Student: The target is the DUF3077 domain-containing protein from Pseudomonas.

Target sequence: MLKTTVKTFSHIPLSRLPLFAVQPDVPVTDALDRTYCLLDLAQEMAEQAALTENSQQLCHVIVYLIDMAKATVDACSEGILTSVEAGHE

Starting minibinder: PPKFYLLKLAFGQILIQKGDKKKRKALYRAAIEILEQVRREAGEQDDEEVVRRAEELLEIARRKAS

This is the structural model for those sequences.
Amino acid sequence: MLKTTVKTFSHIPLSRLPLFAVQPDVPVTDALDRTYCLLDLAQEMAEQAALTENSQQLCHVIVYLIDMAKATVDACSEGILTSVEAGHE
Amino acid sequence: PPKFYLLKLAFGQILIQKGDKKKRKALYRAAIEILEQVRREAGEQDDEEVVRRAEELLEIARRKAS
Repeated sequence: MLKTTVKTFSHIPLSRLPLFAVQPDVPVTDALDRTYCLLDLAQEMAEQAALTENSQQLCHVIVYLIDMAKATVDACSEGILTSVEAGHE
Repeated sequence: PPKFYLLKLAFGQILIQKGDKKKRKALYRAAIEILEQVRREAGEQDDEEVVRRAEELLEIARRKAS
């Protein structure tokens, strides 16, 4: 019943075009479960980065995981709000 | 085992807050849907504290949705 709406992210700096998008119509509960997994992985990698010399690549991955998690939560919130405004939910 | 329900608990609480701000009963009903799943999942893992918190939020949301 509760579903995501499309949420673009990972914008290319010069053109400002998004490289990725959270797909619409994903059940919000599934999307939030995936978000938890992304955050759990980001936490694991941050702990590893604290133990690693030359951890730039790990930090880069962490930023990607957090960007994906934030976009997914936004897609969930916006999907619900759009449904409420349209009178569906 | 991962406590996936913690993020959903927080999301459900935020939906109630949005319902209060926007004065839309449909947001309380959305919160109920999420929080019922939180209660089930937390109950399956015997997380009594989260079950109790979800039940408190459900009572609030159901009253405001009525």

Tutor: The structures and the effects of all edits come from computational prediction, not from measurement.

Student: What happens when the binder takes F11V, L27E and E33A?

Tutor: The modelled interaction gets much weaker. In the starting design, our parent, F11 on helix 1 rests against target L32, C76, S77 and I80. On helix 2, L27 meets target L81 and V84, and E33 meets target L2. The candidate has no reliable placement, perhaps because valine underfills one greasy patch while glutamate brings charge to another.

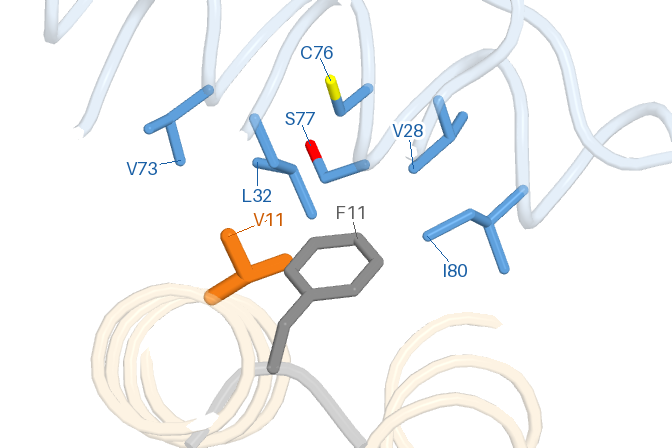
F11V beside target L32, C76, S77 and I80, with the old side chain gray, the new one orange and target residues blue. These views use one predicted model apiece and draw its polar contacts as dashes; some don't hold up in repeat predictions, and the text doesn't count them.

Student: What about K8H, A26R and R29E?

Tutor: That is a large predicted loss. The parent's K8, on helix 1, lies along target T29 and L32 and forms a salt bridge with D33. Binder A26 sits against target V84, while R29 only grazes E89. Shorter, mostly neutral histidine probably gives up the bridge, and arginine may crowd V84, but the new contacts are uncertain.

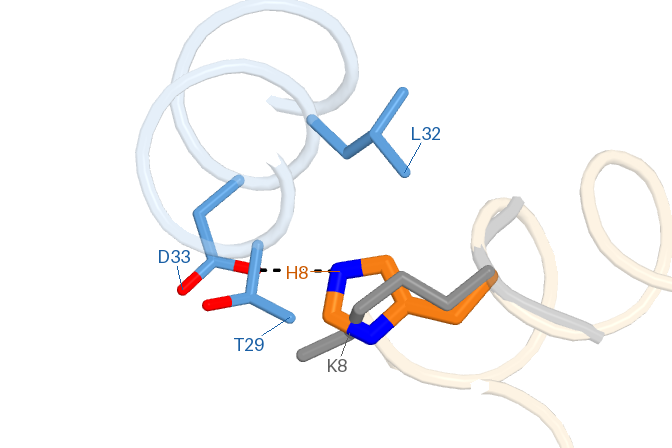
K8H with target T29, L32 and D33.

Student: How do F4K, R24Y and L27F fare?

Tutor: Together they are predicted to be harmful. On helix 1, F4 contacts target D33, Y36 and C37, and lysine loses C37. In the binder's loop, tyrosine reaches target H88 but drops R24's hydrogen bond to the V84 backbone. Binder F27 adds target I80 and F11 adds V28, while K22 leaves L81. The new packing apparently fails to cover the losses.

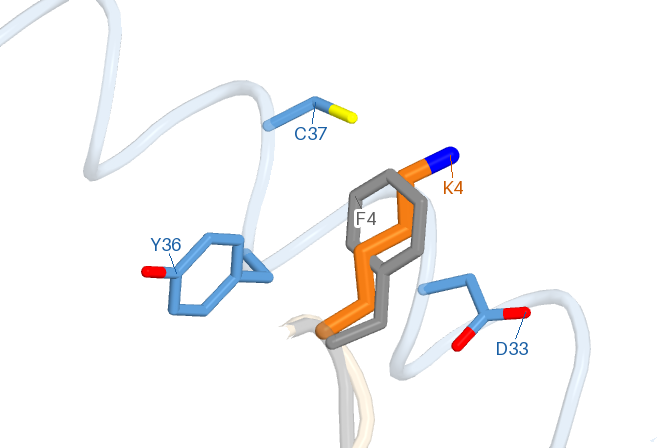
F4K next to target D33, Y36 and C37.

Student: And F11L with Q37N?

Tutor: The modelled interface deteriorates sharply, leaving no dependable arrangement. Leucine remains hydrophobic but lacks the broad ring that spans target L32 and I80. Asparagine also shortens the helix 2 side chain touching target T29, so either edit could be responsible.

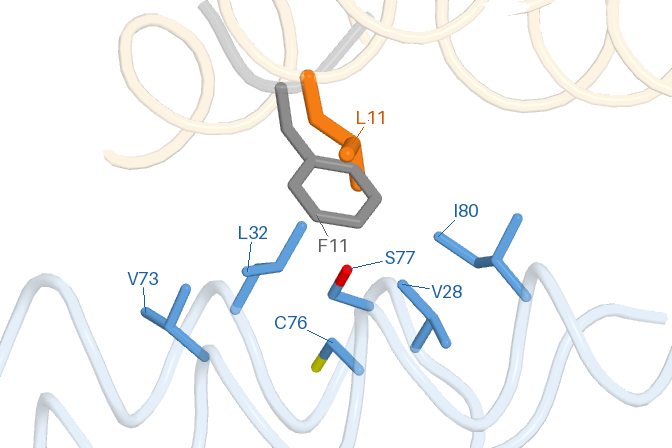
F11L among target L32, C76, S77 and I80.

Student: What do E33R and I34V do?

Tutor: This candidate is predicted to bind more weakly. Both helix 2 positions lean on target L2 in the parent. Arginine keeps that contact, whereas the smaller valine hardly reaches it. Looser packing is a plausible cause, though the charge reversal may matter too.

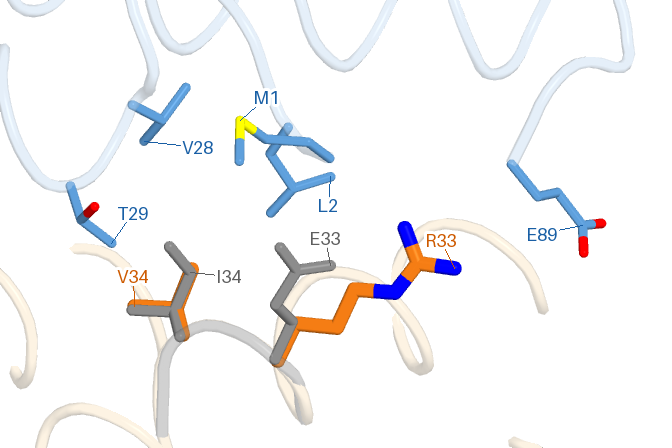
E33R and I34V near target M1, L2, V28 and T29.

Student: How about F4M with R53E?

Tutor: The pair gives a predicted gain and is carried into a new parent. Flexible, nonpolar methionine keeps target D33 and Y36 but loses C37. Binder position 53, on helix 3, has no lasting contact with the target before or after. The contacts don't explain the gain, and neither edit can claim it alone.

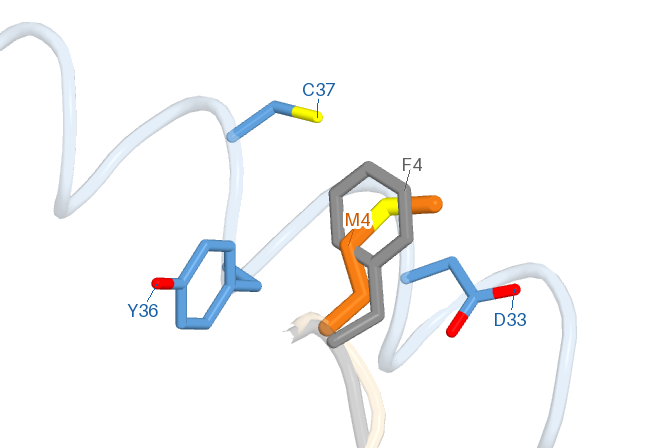
F4M alongside target D33, Y36 and C37.

Student: What follows from K3E, L7Y and E33V on that parent?

Tutor: Predicted binding is far weaker, with no trustworthy placement. The parent's L7, on helix 1, nestles among target L32, T35 and Y36, where a larger tyrosine with a polar tip may not fit. The other edits reverse the charge of a loop residue skimming target Y36 and put a branched side chain where E33 meets target L2.

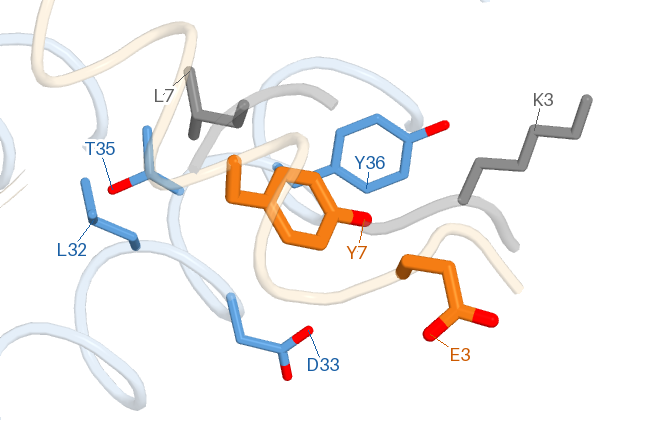
L7Y and K3E with target L32, D33, T35 and Y36.

Student: What if the edits are K18Q, K22R and A30L?

Tutor: They are predicted to be very harmful. Along the parent's helix 1, K18 brushes target S77 and K22 rests on L81. On helix 2, A30 meets target L2. Leucine might need more room than alanine leaves, but the candidate's geometry is too uncertain to show that.

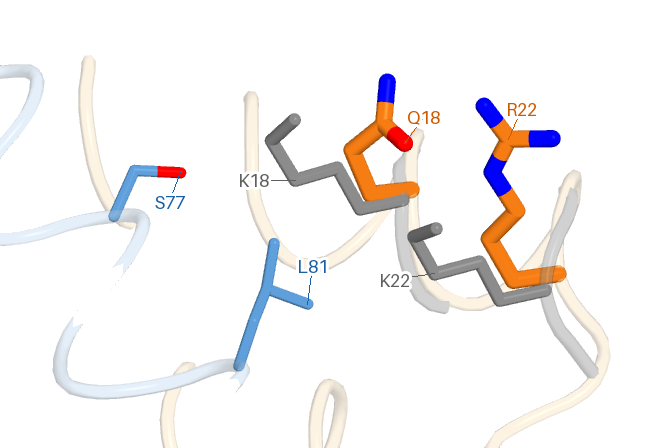
K22R and K18Q near target S77 and L81, with the candidate overlaid on the parent's pose.

Student: And K18R, E33N and I34M?

Tutor: The modelled interaction weakens greatly, and no clear binding position emerges. Arginine preserves the charge near target S77, but the other edits both alter side chains lying on target L2. Shortening one and making the other more flexible could loosen that packing.

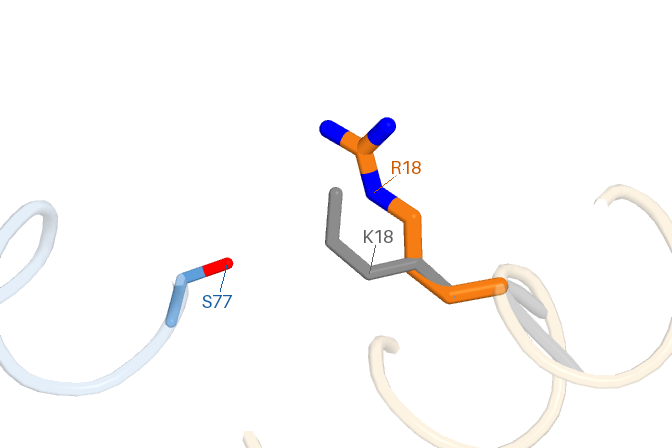
K18R beside target S77, with the candidate superimposed on the parent's pose.

Student: What comes of K8F, A26H and E33V?

Tutor: A heavy predicted loss, without a credible complex to inspect. Phenylalanine cannot reproduce K8's salt bridge to target D33. Histidine adds bulk where this parent's A26 meets target V84 and E89, and valine replaces a residue touching target L2. Losing the bridge is a reasonable suspect, though it isn't isolated.

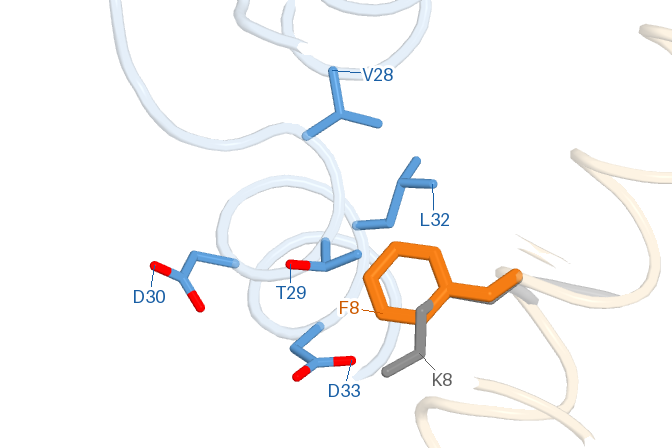
K8F near target T29, L32 and D33, with the candidate placed on the parent's pose.

Student: How does the binder take M4Q, L7I and R24D?

Tutor: It is predicted to bind much more weakly, and its placement is unresolved. Glutamine is more polar than the methionine against target Y36, and isoleucine branches earlier than the leucine beside target L32 and T35. Aspartate is probably too short to copy R24's contact with target V84, and its charged side chain cannot donate that hydrogen bond.

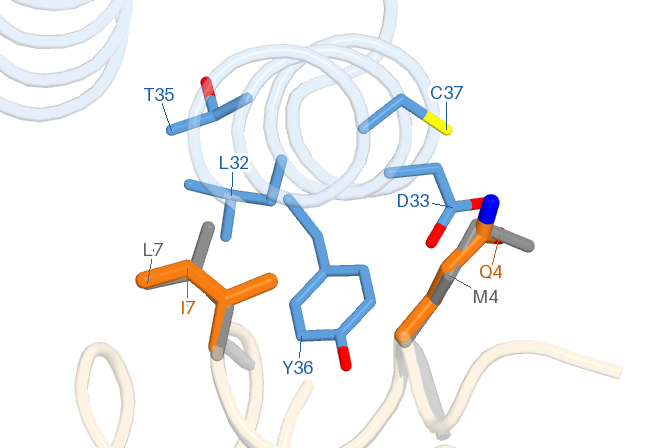
L7I and M4Q with target L32, D33, T35, Y36 and C37.

Student: What about M4F, Q37V and V38A?

Tutor: The modelled interface improves, so this candidate becomes the parent. The restored F4 regains target C37 alongside D33 and Y36. Binder V37 keeps the contact with target T29, whose methyl group may suit a nonpolar neighbor. Position 38 on helix 2 has no consistent target contact either way. Since the earlier gain includes the opposite edit at position 4, we can't simply credit phenylalanine.

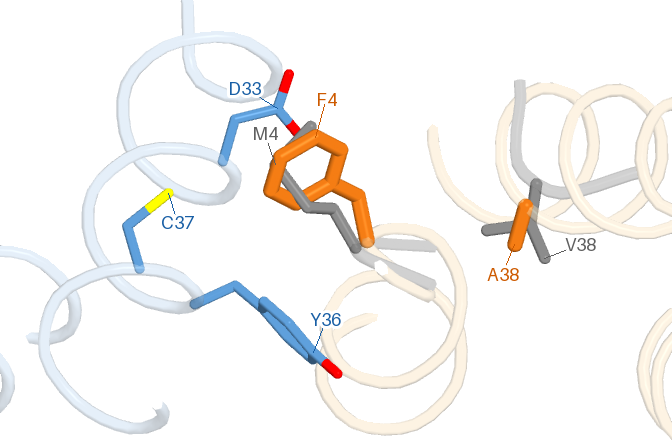
M4F and V38A, shown with target D33, Y36 and C37.

Student: What is the effect of F4H, F11I and A26D?

Tutor: The predicted loss is large, and the binder finds no definite position. Histidine makes the ring beside target Y36 more polar. Isoleucine removes the ring that in this parent touches target V28, L32, C76, S77 and I80. Aspartate introduces charge where A26 meets the target's nonpolar V84. Each could undermine hydrophobic packing.

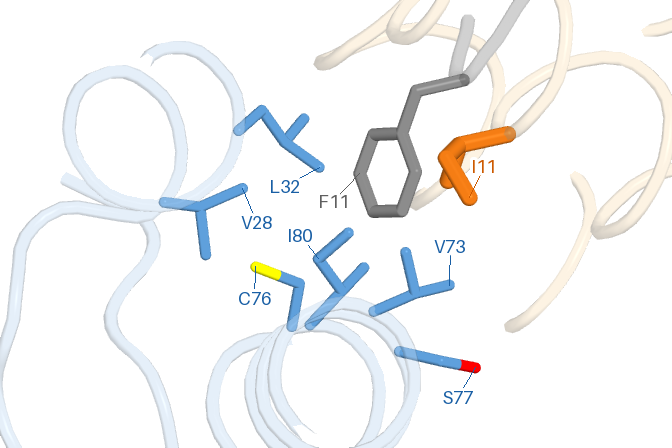
F11I among target V28, L32, C76, S77 and I80.

Student: And K3R, K8R and A26E?

Tutor: Much weaker binding is expected. Binder R3 still skims target Y36. R8 keeps the salt bridge to target D33 and adds a hydrogen bond to the T29 backbone, but leaves L32. E26 stays on target V84, possibly at a cost for burying charge. Elsewhere, binder K22, L27 and I34 lose target L81, V84 and L2, respectively. An extra hydrogen bond seems poor compensation for so much packing.

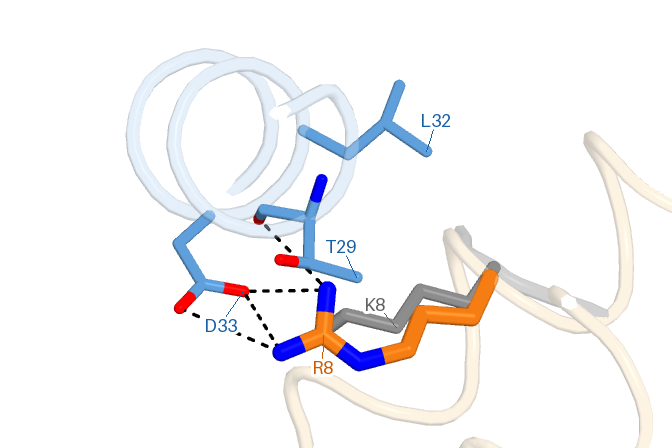
K8R beside target T29, L32 and D33.

Student: Where do I14N, R24M and L58I lead?

Tutor: To tighter predicted binding, and all three pass into the parent. M24 gives up arginine's hydrogen bond to the target V84 backbone but lies against both V84 and E85, while binder L27 loses target L81. Methionine's nonpolar chain may suit the valine and the stem of the glutamate. Positions 14 and 58, on helices 1 and 3, make no persistent target contact in either form, yet could contribute through the binder's fold.

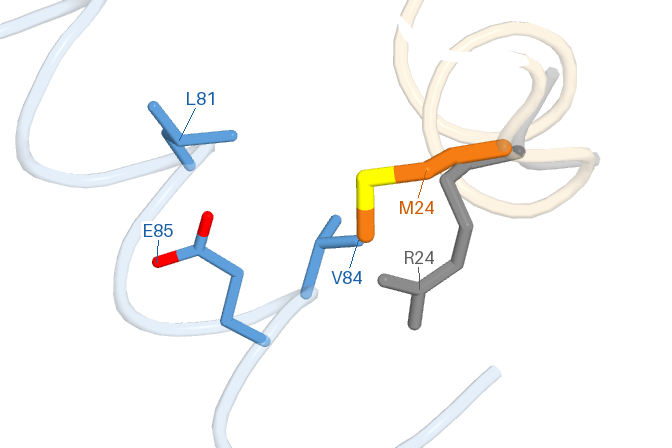
R24M near target L81, V84 and E85.

Student: What happens with F11I and A26W?

Tutor: The modelled interface deteriorates badly, and the new contacts cannot be trusted. The parent's F11 now touches target L32, V73, C76, S77 and I80, a spread that isoleucine probably cannot cover. Tryptophan may pose the opposite problem, being too big for alanine's place against target V84.

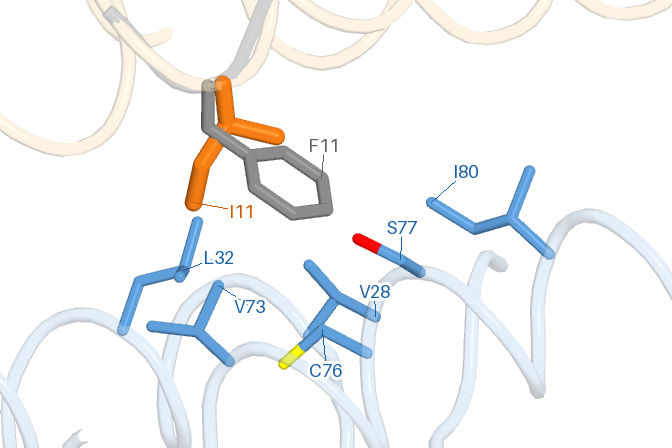
F11I among target L32, V73, C76, S77 and I80, with the candidate overlaid on the parent's pose.

Student: And F11L with R29Y?

Tutor: This pair is predicted to be strongly harmful. L11 retains target L32 but loses V73, C76, S77 and I80. Binder position 29 has no stable target contact before or after, and P2 picks up target Y36. The lost packing points toward the missing ring, although F11L does not come alone.

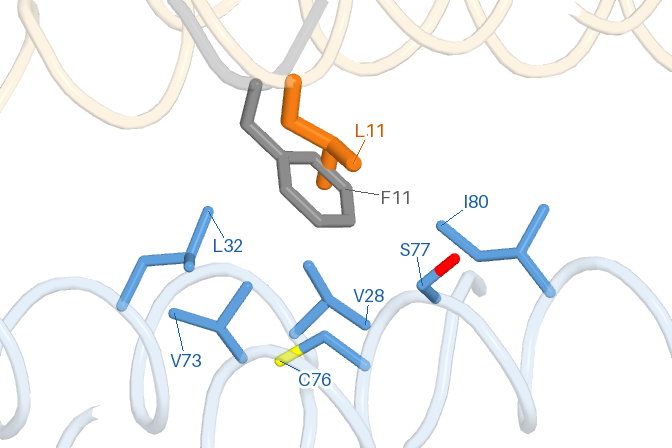
F11L with target L32, V73, C76, S77 and I80.

Student: Which design is best overall?

Tutor: The candidate that adds I14N, R24M and L58I to the inherited Q37V, V38A and R53E, with phenylalanine back at position 4. It is predicted to bind far more tightly than the start, and its interface is modelled with confidence.

Final sequence: PPKFYLLKLAFGQNLIQKGDKKKMKALYRAAIEILEVARREAGEQDDEEVVREAEELIEIARRKAS

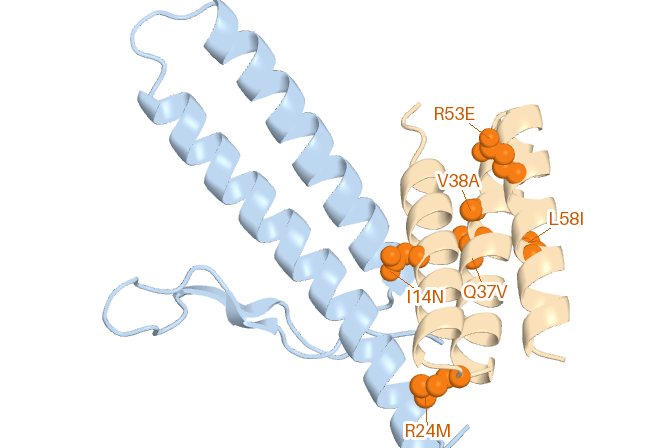
The whole final complex, with the target pale blue, the binder pale orange and side chains that differ from the start as orange spheres.

Student: So what does this target want from a binder?

Tutor: The predictions favor closely fitted hydrophobic packing, led by helix 1. They support an aromatic F11 between target L32 and the V73 to I80 stretch, leucine at 7 against target L32, T35 and Y36, and phenylalanine or methionine at 4 beside Y36. Lysine at 8 supplies both packing and a salt bridge to target D33, while binder L15 and K22 cover target I80 and L81.

Around target V84, the favored design uses nonpolar M24, A26 and L27. Binder A30, E33 and I34 gather on target L2, and V37 meets T29.

The predictions argue against smaller aliphatic residues at 11, bulk or charge at 26, acidic residues facing target V84, and losing the positive charge at 8. Because the edits always come in groups, these preferences are inferences, firmest at binder positions 11 and 26, where every replacement tried accompanies a large predicted loss.